Designing a nanobody against a Marivirga RelE/ParE family toxin

Target, a type II toxin-antitoxin system RelE/ParE family toxin from Marivirga: MEVVITEPAEKSLKNIYCRFEADIAIKFTNKILDRADTLQTFSNRGRLVDELQSLQQEHRYIIERNYKIIAKQKNAKVYVTDVFDMNNDPGKIKINHQS

Starting nanobody, numbered sequentially along its chain: QVKLEESGGGSVQAGGSLRLSCAASGHTDSNSIMGWFRQVPGKEREGVARILLRLGFTWYADSVRDRFTISQDNAKNTVYLQMNSLKLEDTAIYYCTLLSTVSSLRSSPIEVWGQGTQVTVSS

Folding the sequences together gives this model.
């Protein structure tokens, strides 16, 4: 199943990439992308995201370090909708999915 | 094994332009960062620019922002550094680099360096 990185998730990844020195930036961004790519095979992996239950799209998350990789399935693809820093207020997850 | 080959270095007057190329052979992983470091002899290497190949994210050192542009041609496994408005302080050996993680079972980060290409800026 194809994994698609959405624009909001790309923005979060770019912030991580630009925040750190090259050695750390590559470790974090590559580990997040590798972790997200596991959803190609294990597309229903992860726990439901409680903050997004009202959308009824069955958003799930998996964890890499301090980040939730939030994804949903649609039309035989997996969409990564956010890469969320768990040190932030969880209420921002819902805000990040309002459009 | 991954090998990096830089080209395009040379001498140029201040205000001029050069374009560096770095071709990767044996590279197959789009989850890589390719980029450029430079070194003035007797000083530490410093990062110049880098690009995340999968998503095209770029980063630039403040000293080169708006003067240098990094780009990629994935069909040729090549990255380019367009250097405009060159200054005397840009004189250095420029090294192409590739950074990646390969496998979770045998992962240590792969870090590959090219041989270096001399860039000399004169007044």
């Amino acid at each position: 199943m194809e994994v698609v990185i959405t624009e909001p998730a790309e923005k979060s990844l770019k912030n991580i990439y630009c925040r750190f020195e090259a050695d750390i930036a590559i470790k974090f961004t590559n580990k997040i992308l590798d972790r997200a790519d596991t959803l190609q095979t294990f597309s229903n992996r992860g726990r439901l995201v409680d903050e997004l239950q009202s959308l009824q799209q069955e958003h799930r998350y998996i964890i890499e370090r301090n980040y939730k990789i939030i994804a949903k399935q649609k039309n035989a693809k997996v969409y990564v909708t956010d890469v969320f820093d768990m040190n932030n207020d969880p209420g921002k997850i819902k805000i990040n999915h309002q459009s | 094994q991954v090998k990096l080959e830089e080209s395009g270095g040379g001498s140029v007057q201040a205000g001029g332009s050069l374009r560096l190329s770095c071709a990767a052979s044996g590279h197959t992983d789009s989850n890589s960062i390719m980029g450029w470091f430079r070194q003035v002899p007797g000083k530490e290497r410093e990062g110049v620019a880098r690009i995340l190949l999968r998503l095209g994210f770029t980063w630039y050192a403040d000293s080169v922002r708006d003067r240098f542009t990094i780009s990629q041609d994935n069909a040729k496994n090549t990255v380019y550094l367009q250097m405009n408005s060159l200054k005397l302080e840009d004189t250095a050996i420029y090294y192409c680099t590739l950074l990646s993680t390969v496998s979770s079972l045998r992962s240590s980060p792969i870090e590959v360096w090219g041989q270096g290409t001399q860039v000399t800026v004169s007044s």

All structures and binding effects here were computed, not measured, and may be mistaken.

1. The first variant made the change T58I in CDR2, where the threonine only grazed target Y17 and C18. Predicted binding was essentially unchanged, and the starting design remained the running best. Isoleucine brushed the same residues, probably too lightly for its greater hydrophobicity to matter.

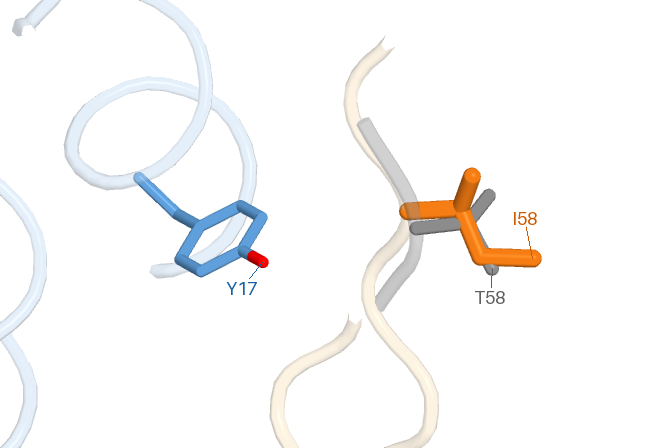
T58I beside target Y17, with the old side chain gray, the new one orange and target residues blue. These views use one predicted model apiece and draw its polar contacts as dashes; only those that persist from model to model count as bonds in the text.

2. N31Y in CDR1 was combined with R50I and F57N in CDR2. N31 had hydrogen-bonded to target N30 and D34. R50 had hydrogen-bonded to target Y17 and the F20 backbone while packing against Y17 and A22, and F57 had covered target E10, L13, K14 and Y17. Predicted affinity was far lower. No reliable pose emerged, but losing both arginine's hydrogen-bond donors and a broad aromatic surface was plausibly costly.

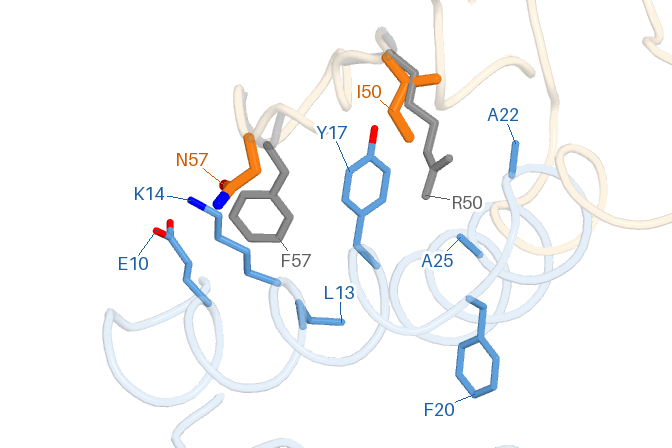
R50I and F57N overlaid on the earlier pose, near target K14, Y17 and F20.

3. This variant carried I33Y, R50L and R54D. Besides R50, it replaced CDR1 residue I33, which lay against target Y17 and I26, and CDR2 residue R54, which touched target L33 and formed a salt bridge with D37. Predicted binding was greatly reduced, and the pose was uncertain. Leucine cannot supply arginine's hydrogen bonds, and aspartate might repel target D37, though neither effect was isolated.

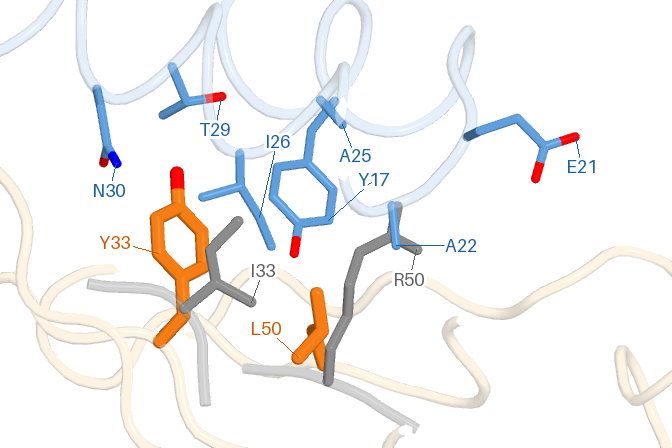
R50L and I33Y near target Y17, A22 and I26.

4. T58R altered the threonine that skimmed target Y17 and C18. The change was expected to hurt. Without a dependable pose the cause was unclear, although a long, charged side chain may fit less easily here than compact threonine or isoleucine.

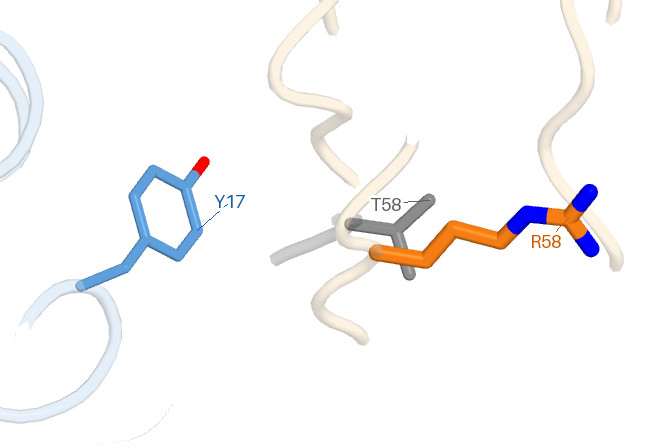
T58R beside target Y17.

5. I33W, R54W and L99Y put aromatic rings at three positions. I33 had packed against target Y17 and I26, R54 against L33 and D37, and CDR3 residue L99 against I26. Predicted affinity fell sharply. The variant could not be placed confidently; crowding around target I26 was one possible explanation.

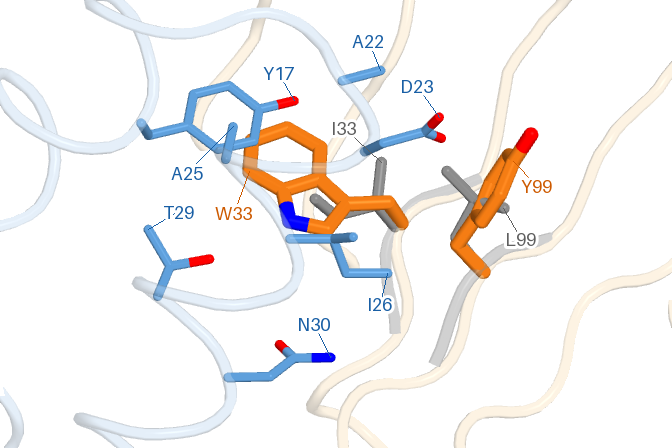
I33W and L99Y overlaid on the earlier pose, near target Y17, A22 and I26.

6. L52N replaced a CDR2 leucine that rested on target Y17. Predicted binding was reduced. The modelled pose was unreliable, but polar asparagine would probably cover a tyrosine ring less well than leucine's hydrocarbon side chain.

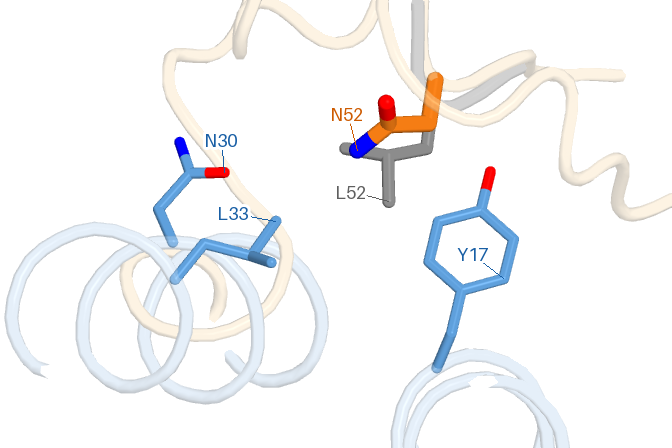
L52N overlaid on the earlier pose, near target Y17, N30 and L33.

7. N31K, I33T and L99S came together. N31 had bonded to target N30 and D34, while I33 and L99 shared target I26, with I33 also reaching Y17. The combination was expected to hurt and gave no trustworthy pose. Two smaller, polar residues may have left target I26 poorly covered, but the loss could not be assigned to one change.

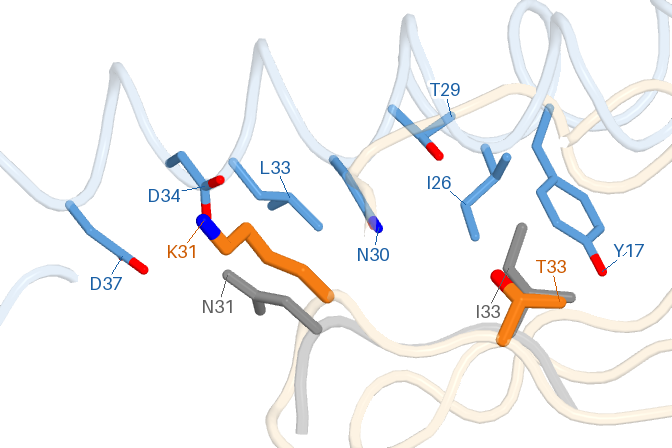
N31K and I33T overlaid on the earlier pose, near target Y17, I26, N30 and D34.

8. The next changes were N31D, R50Y and I51F. N31 had bonded to target N30 and D34, R50 to Y17 and F20, and CDR2 residue I51 had only brushed Y17. Predicted affinity was much lower, with no convincing pose. Aspartate may have repelled target D34, and tyrosine was unlikely to reproduce all of arginine's hydrogen bonds.

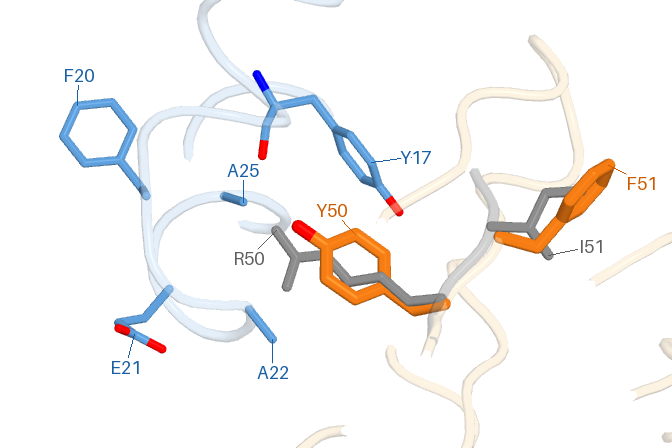
R50Y and I51F overlaid on the earlier pose, near target Y17, F20 and A22.

9. R54K exchanged one positive side chain for another at the position that touched target L33 and paired with D37. Predicted binding was reduced, so the starting design was still the running best. The pose was unresolved, but charge alone seemed insufficient; arginine's reach or flat guanidinium group may have mattered.

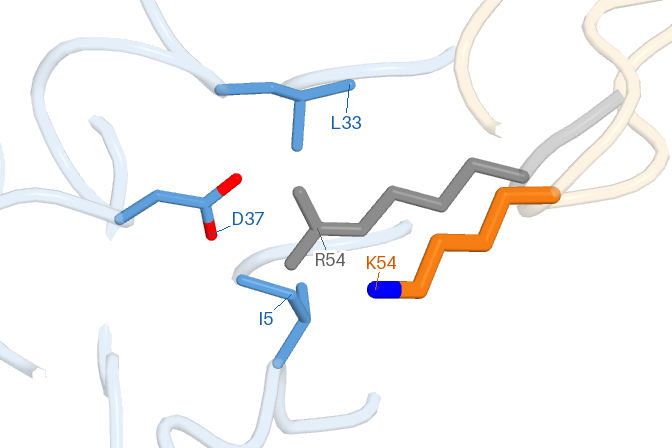
R54K overlaid on the earlier pose, near target L33 and D37.

10. T58P was joined by L99I and P109V in CDR3. T58 had grazed target Y17 and C18, L99 had packed against I26, and P109 had scarcely reached K27. Predicted affinity was far higher, and this variant became the running best. V109 packed against target D23 and K27, whereas P58 and I99 made only light contacts. Binder I33 gained target A22, binder W59 gained C18, and binder F57 formed a backbone hydrogen bond to Y17, although binder N31 lost its bond to D34. These scattered gains suggested a better overall fit, with no single change proven responsible.

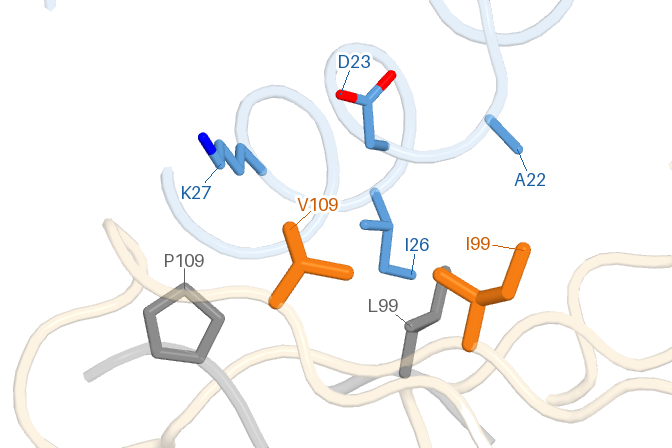
L99I and P109V near target A22, D23, I26 and K27.

11. N31S, R50Y and P58W were made on the new running best. N31 had contacted target N30, R50 had formed a network with Y17, F20 and A22, and P58 had skimmed K14, Y17 and C18. Predicted binding was greatly reduced. S31 kept the backbone bond to target N30, and W58 packed against K14. Y50 still bonded to the target F20 backbone but no longer to Y17. Binder W59 also lost target Y17, and binder T101 and S107 lost K27, suggesting a disturbance that extended beyond the changed residues.

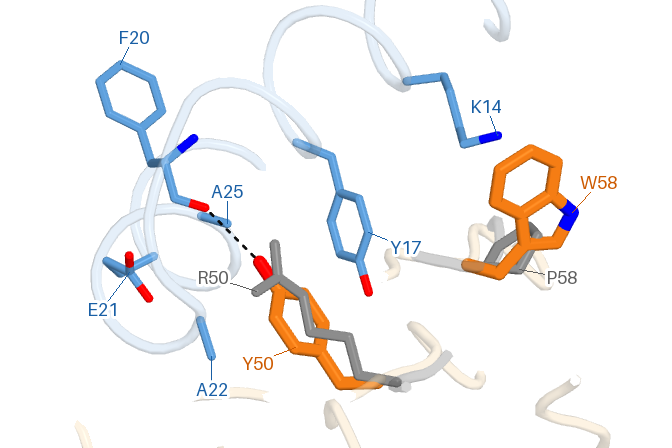
R50Y and P58W near target K14, Y17, F20 and A22.

12. I33T alone replaced the isoleucine lying against target Y17, A22 and I26. Predicted binding was about the same, and the change was not kept. Threonine retained target I26 and hydrogen-bonded to Y17. That bond may have offset reduced packing and the loss of several contacts to Y17 from binder R50, F57 and W59.

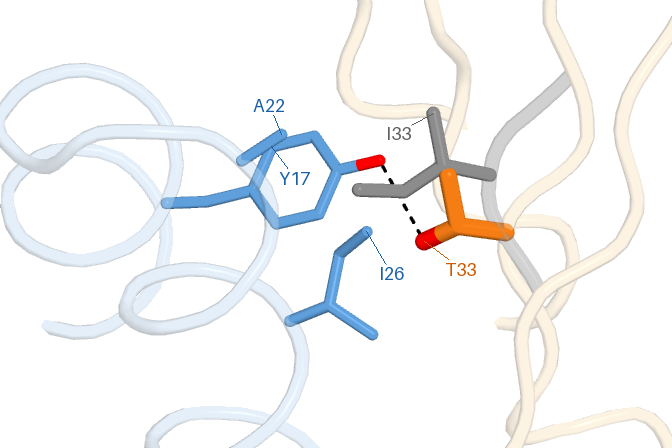
I33T near target Y17, A22 and I26.

13. I33E accompanied two reversions, I99L and V109P. I33 had packed against target Y17, A22 and I26, I99 had brushed A22 and I26, and V109 had covered D23 and K27. Predicted affinity dropped steeply. E33 bonded to target Y17 but lost I26, L99 lay against A22 and D23, and P109 kept only D23. Binder R50, F57 and W59 lost the same contacts as with I33T, so those losses alone were an unlikely cause. A charge near hydrophobic surface, the reversions, or both could have been responsible.

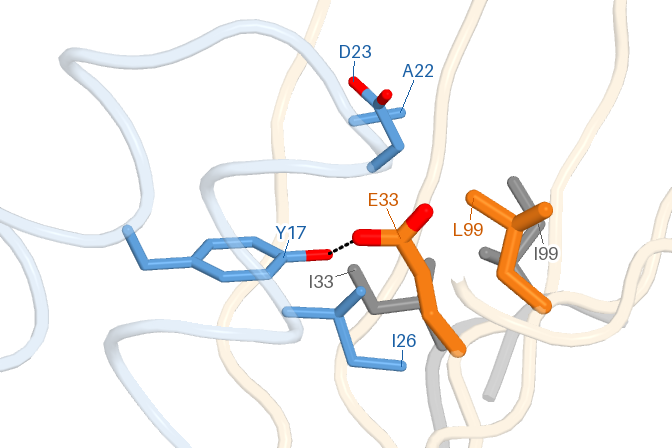
I33E and I99L near target Y17, A22, D23 and I26.

14. S107D changed a CDR3 serine that made a backbone hydrogen bond with target K27. Predicted binding was improved, and the variant became the running best. Aspartate kept the same bond, so the contacts did not explain the gain. Its negative charge may have suited the neighbouring target lysines, K27 and K31.

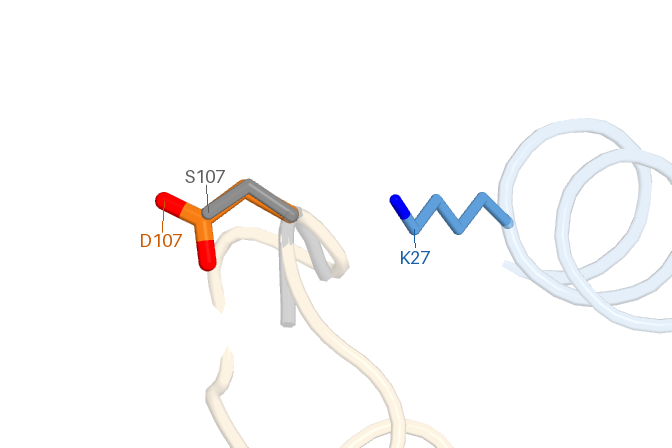
S107D beside target K27.

15. S103K altered a CDR3 serine with no consistent target contact. Predicted affinity was effectively unchanged, and serine was retained. Lysine only grazed target D34, apparently too loosely for the opposite charges to help.

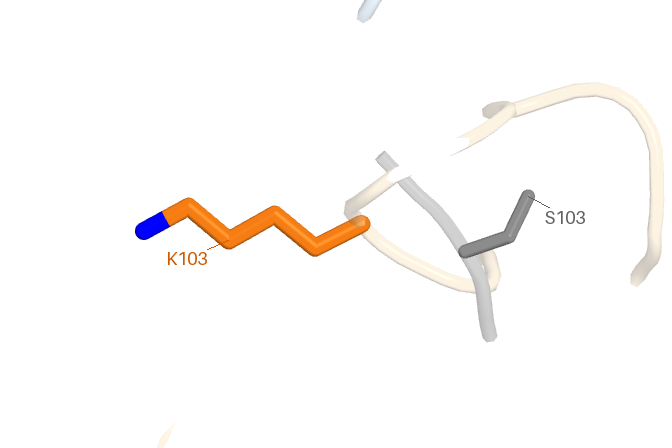
S103K, with no target residue close enough to be drawn.

16. L55F in CDR2 was combined with L105N and E111A in CDR3. L55 had packed against target L33, L105 had brushed K31, and E111 had no lasting contact. The set was expected to help and became the running best. F55 spanned target E10, L13 and L33, while N105 and A111 made no persistent contacts. Binder R54 lost its salt bridge to target D37, binder D107 its backbone bond to K27, and binder N31 its packing against N30. The ring's wider coverage may have outweighed these losses, although L55F was never tested alone.

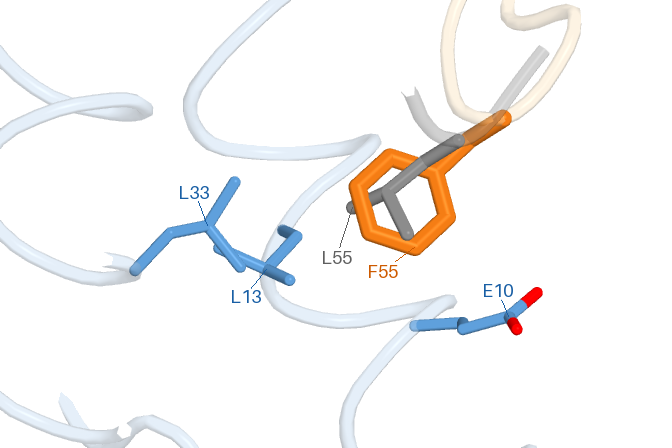
L55F near target E10, L13 and L33.

17. This variant carried L52V, F57Y and D107M. L52 and F57 had both packed against target Y17 and made backbone hydrogen bonds with it, F57 had also covered E10, L13 and K14, and D107 had by now formed a salt bridge with target K31. Predicted affinity was far lower, and the changes were discarded. No credible pose was obtained. Methionine could not preserve the salt bridge, while the shorter valine or the added hydroxyl may have upset the packing around target Y17.

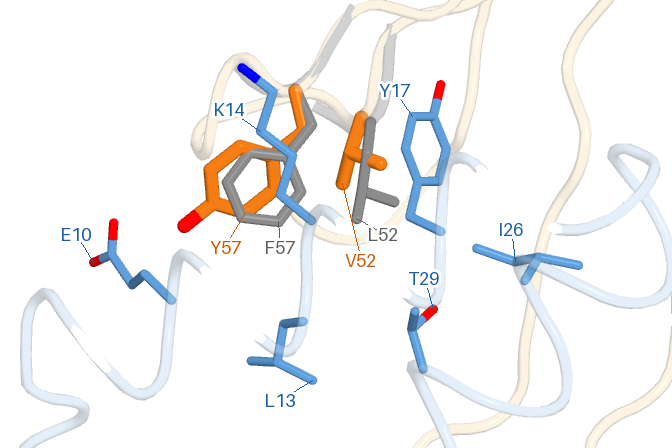
F57Y and L52V overlaid on the earlier pose, near target L13, K14 and Y17.

The best design overall was variant 16, carrying L55F, T58P, L99I, L105N, S107D, P109V and E111A. Its predicted affinity was far higher than that of the starting design, and its interface was modelled with confidence.

Final nanobody: QVKLEESGGGSVQAGGSLRLSCAASGHTDSNSIMGWFRQVPGKEREGVARILLRFGFPWYADSVRDRFTISQDNAKNTVYLQMNSLKLEDTAIYYCTLISTVSSNRDSVIAVWGQGTQVTVSS

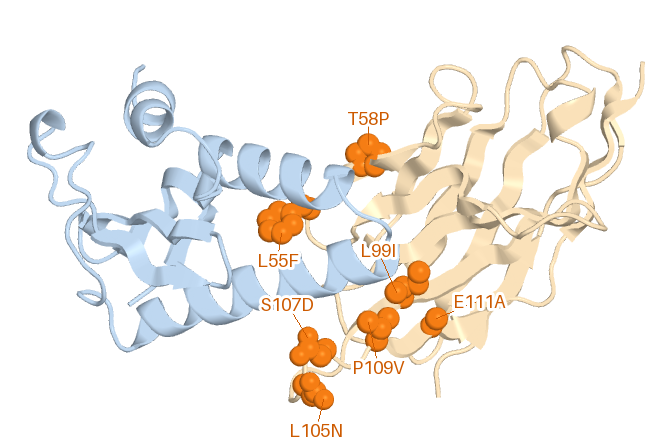
The final complex, with the target pale blue, the binder pale orange and side chains that differ from the start shown as orange spheres.

The predictions favored a binder that enclosed target Y17 with I33, R50, L52, F57 and W59. This meant hydrogen-bonding arginine at 50, hydrophobic leucine at 52 and a compact residue at 33, where threonine was also tolerated. Phenylalanines at binder 55 and 57 covered the target surface formed by E10, L13, K14 and L33. Along target D23 to D34, the favored design used V109 and T101 for packing, N31 and T101 for hydrogen bonds to N30, and complementary charges, pairing binder R106 with D34 and D107 with K31.

The predictions argued against asparagine at binder 52, lysine at 54 and arginine at 58. Every variant that replaced R50 or F57, or put an aromatic or charged residue at 33, also had much lower predicted affinity, although each of those changes was tested only in combination.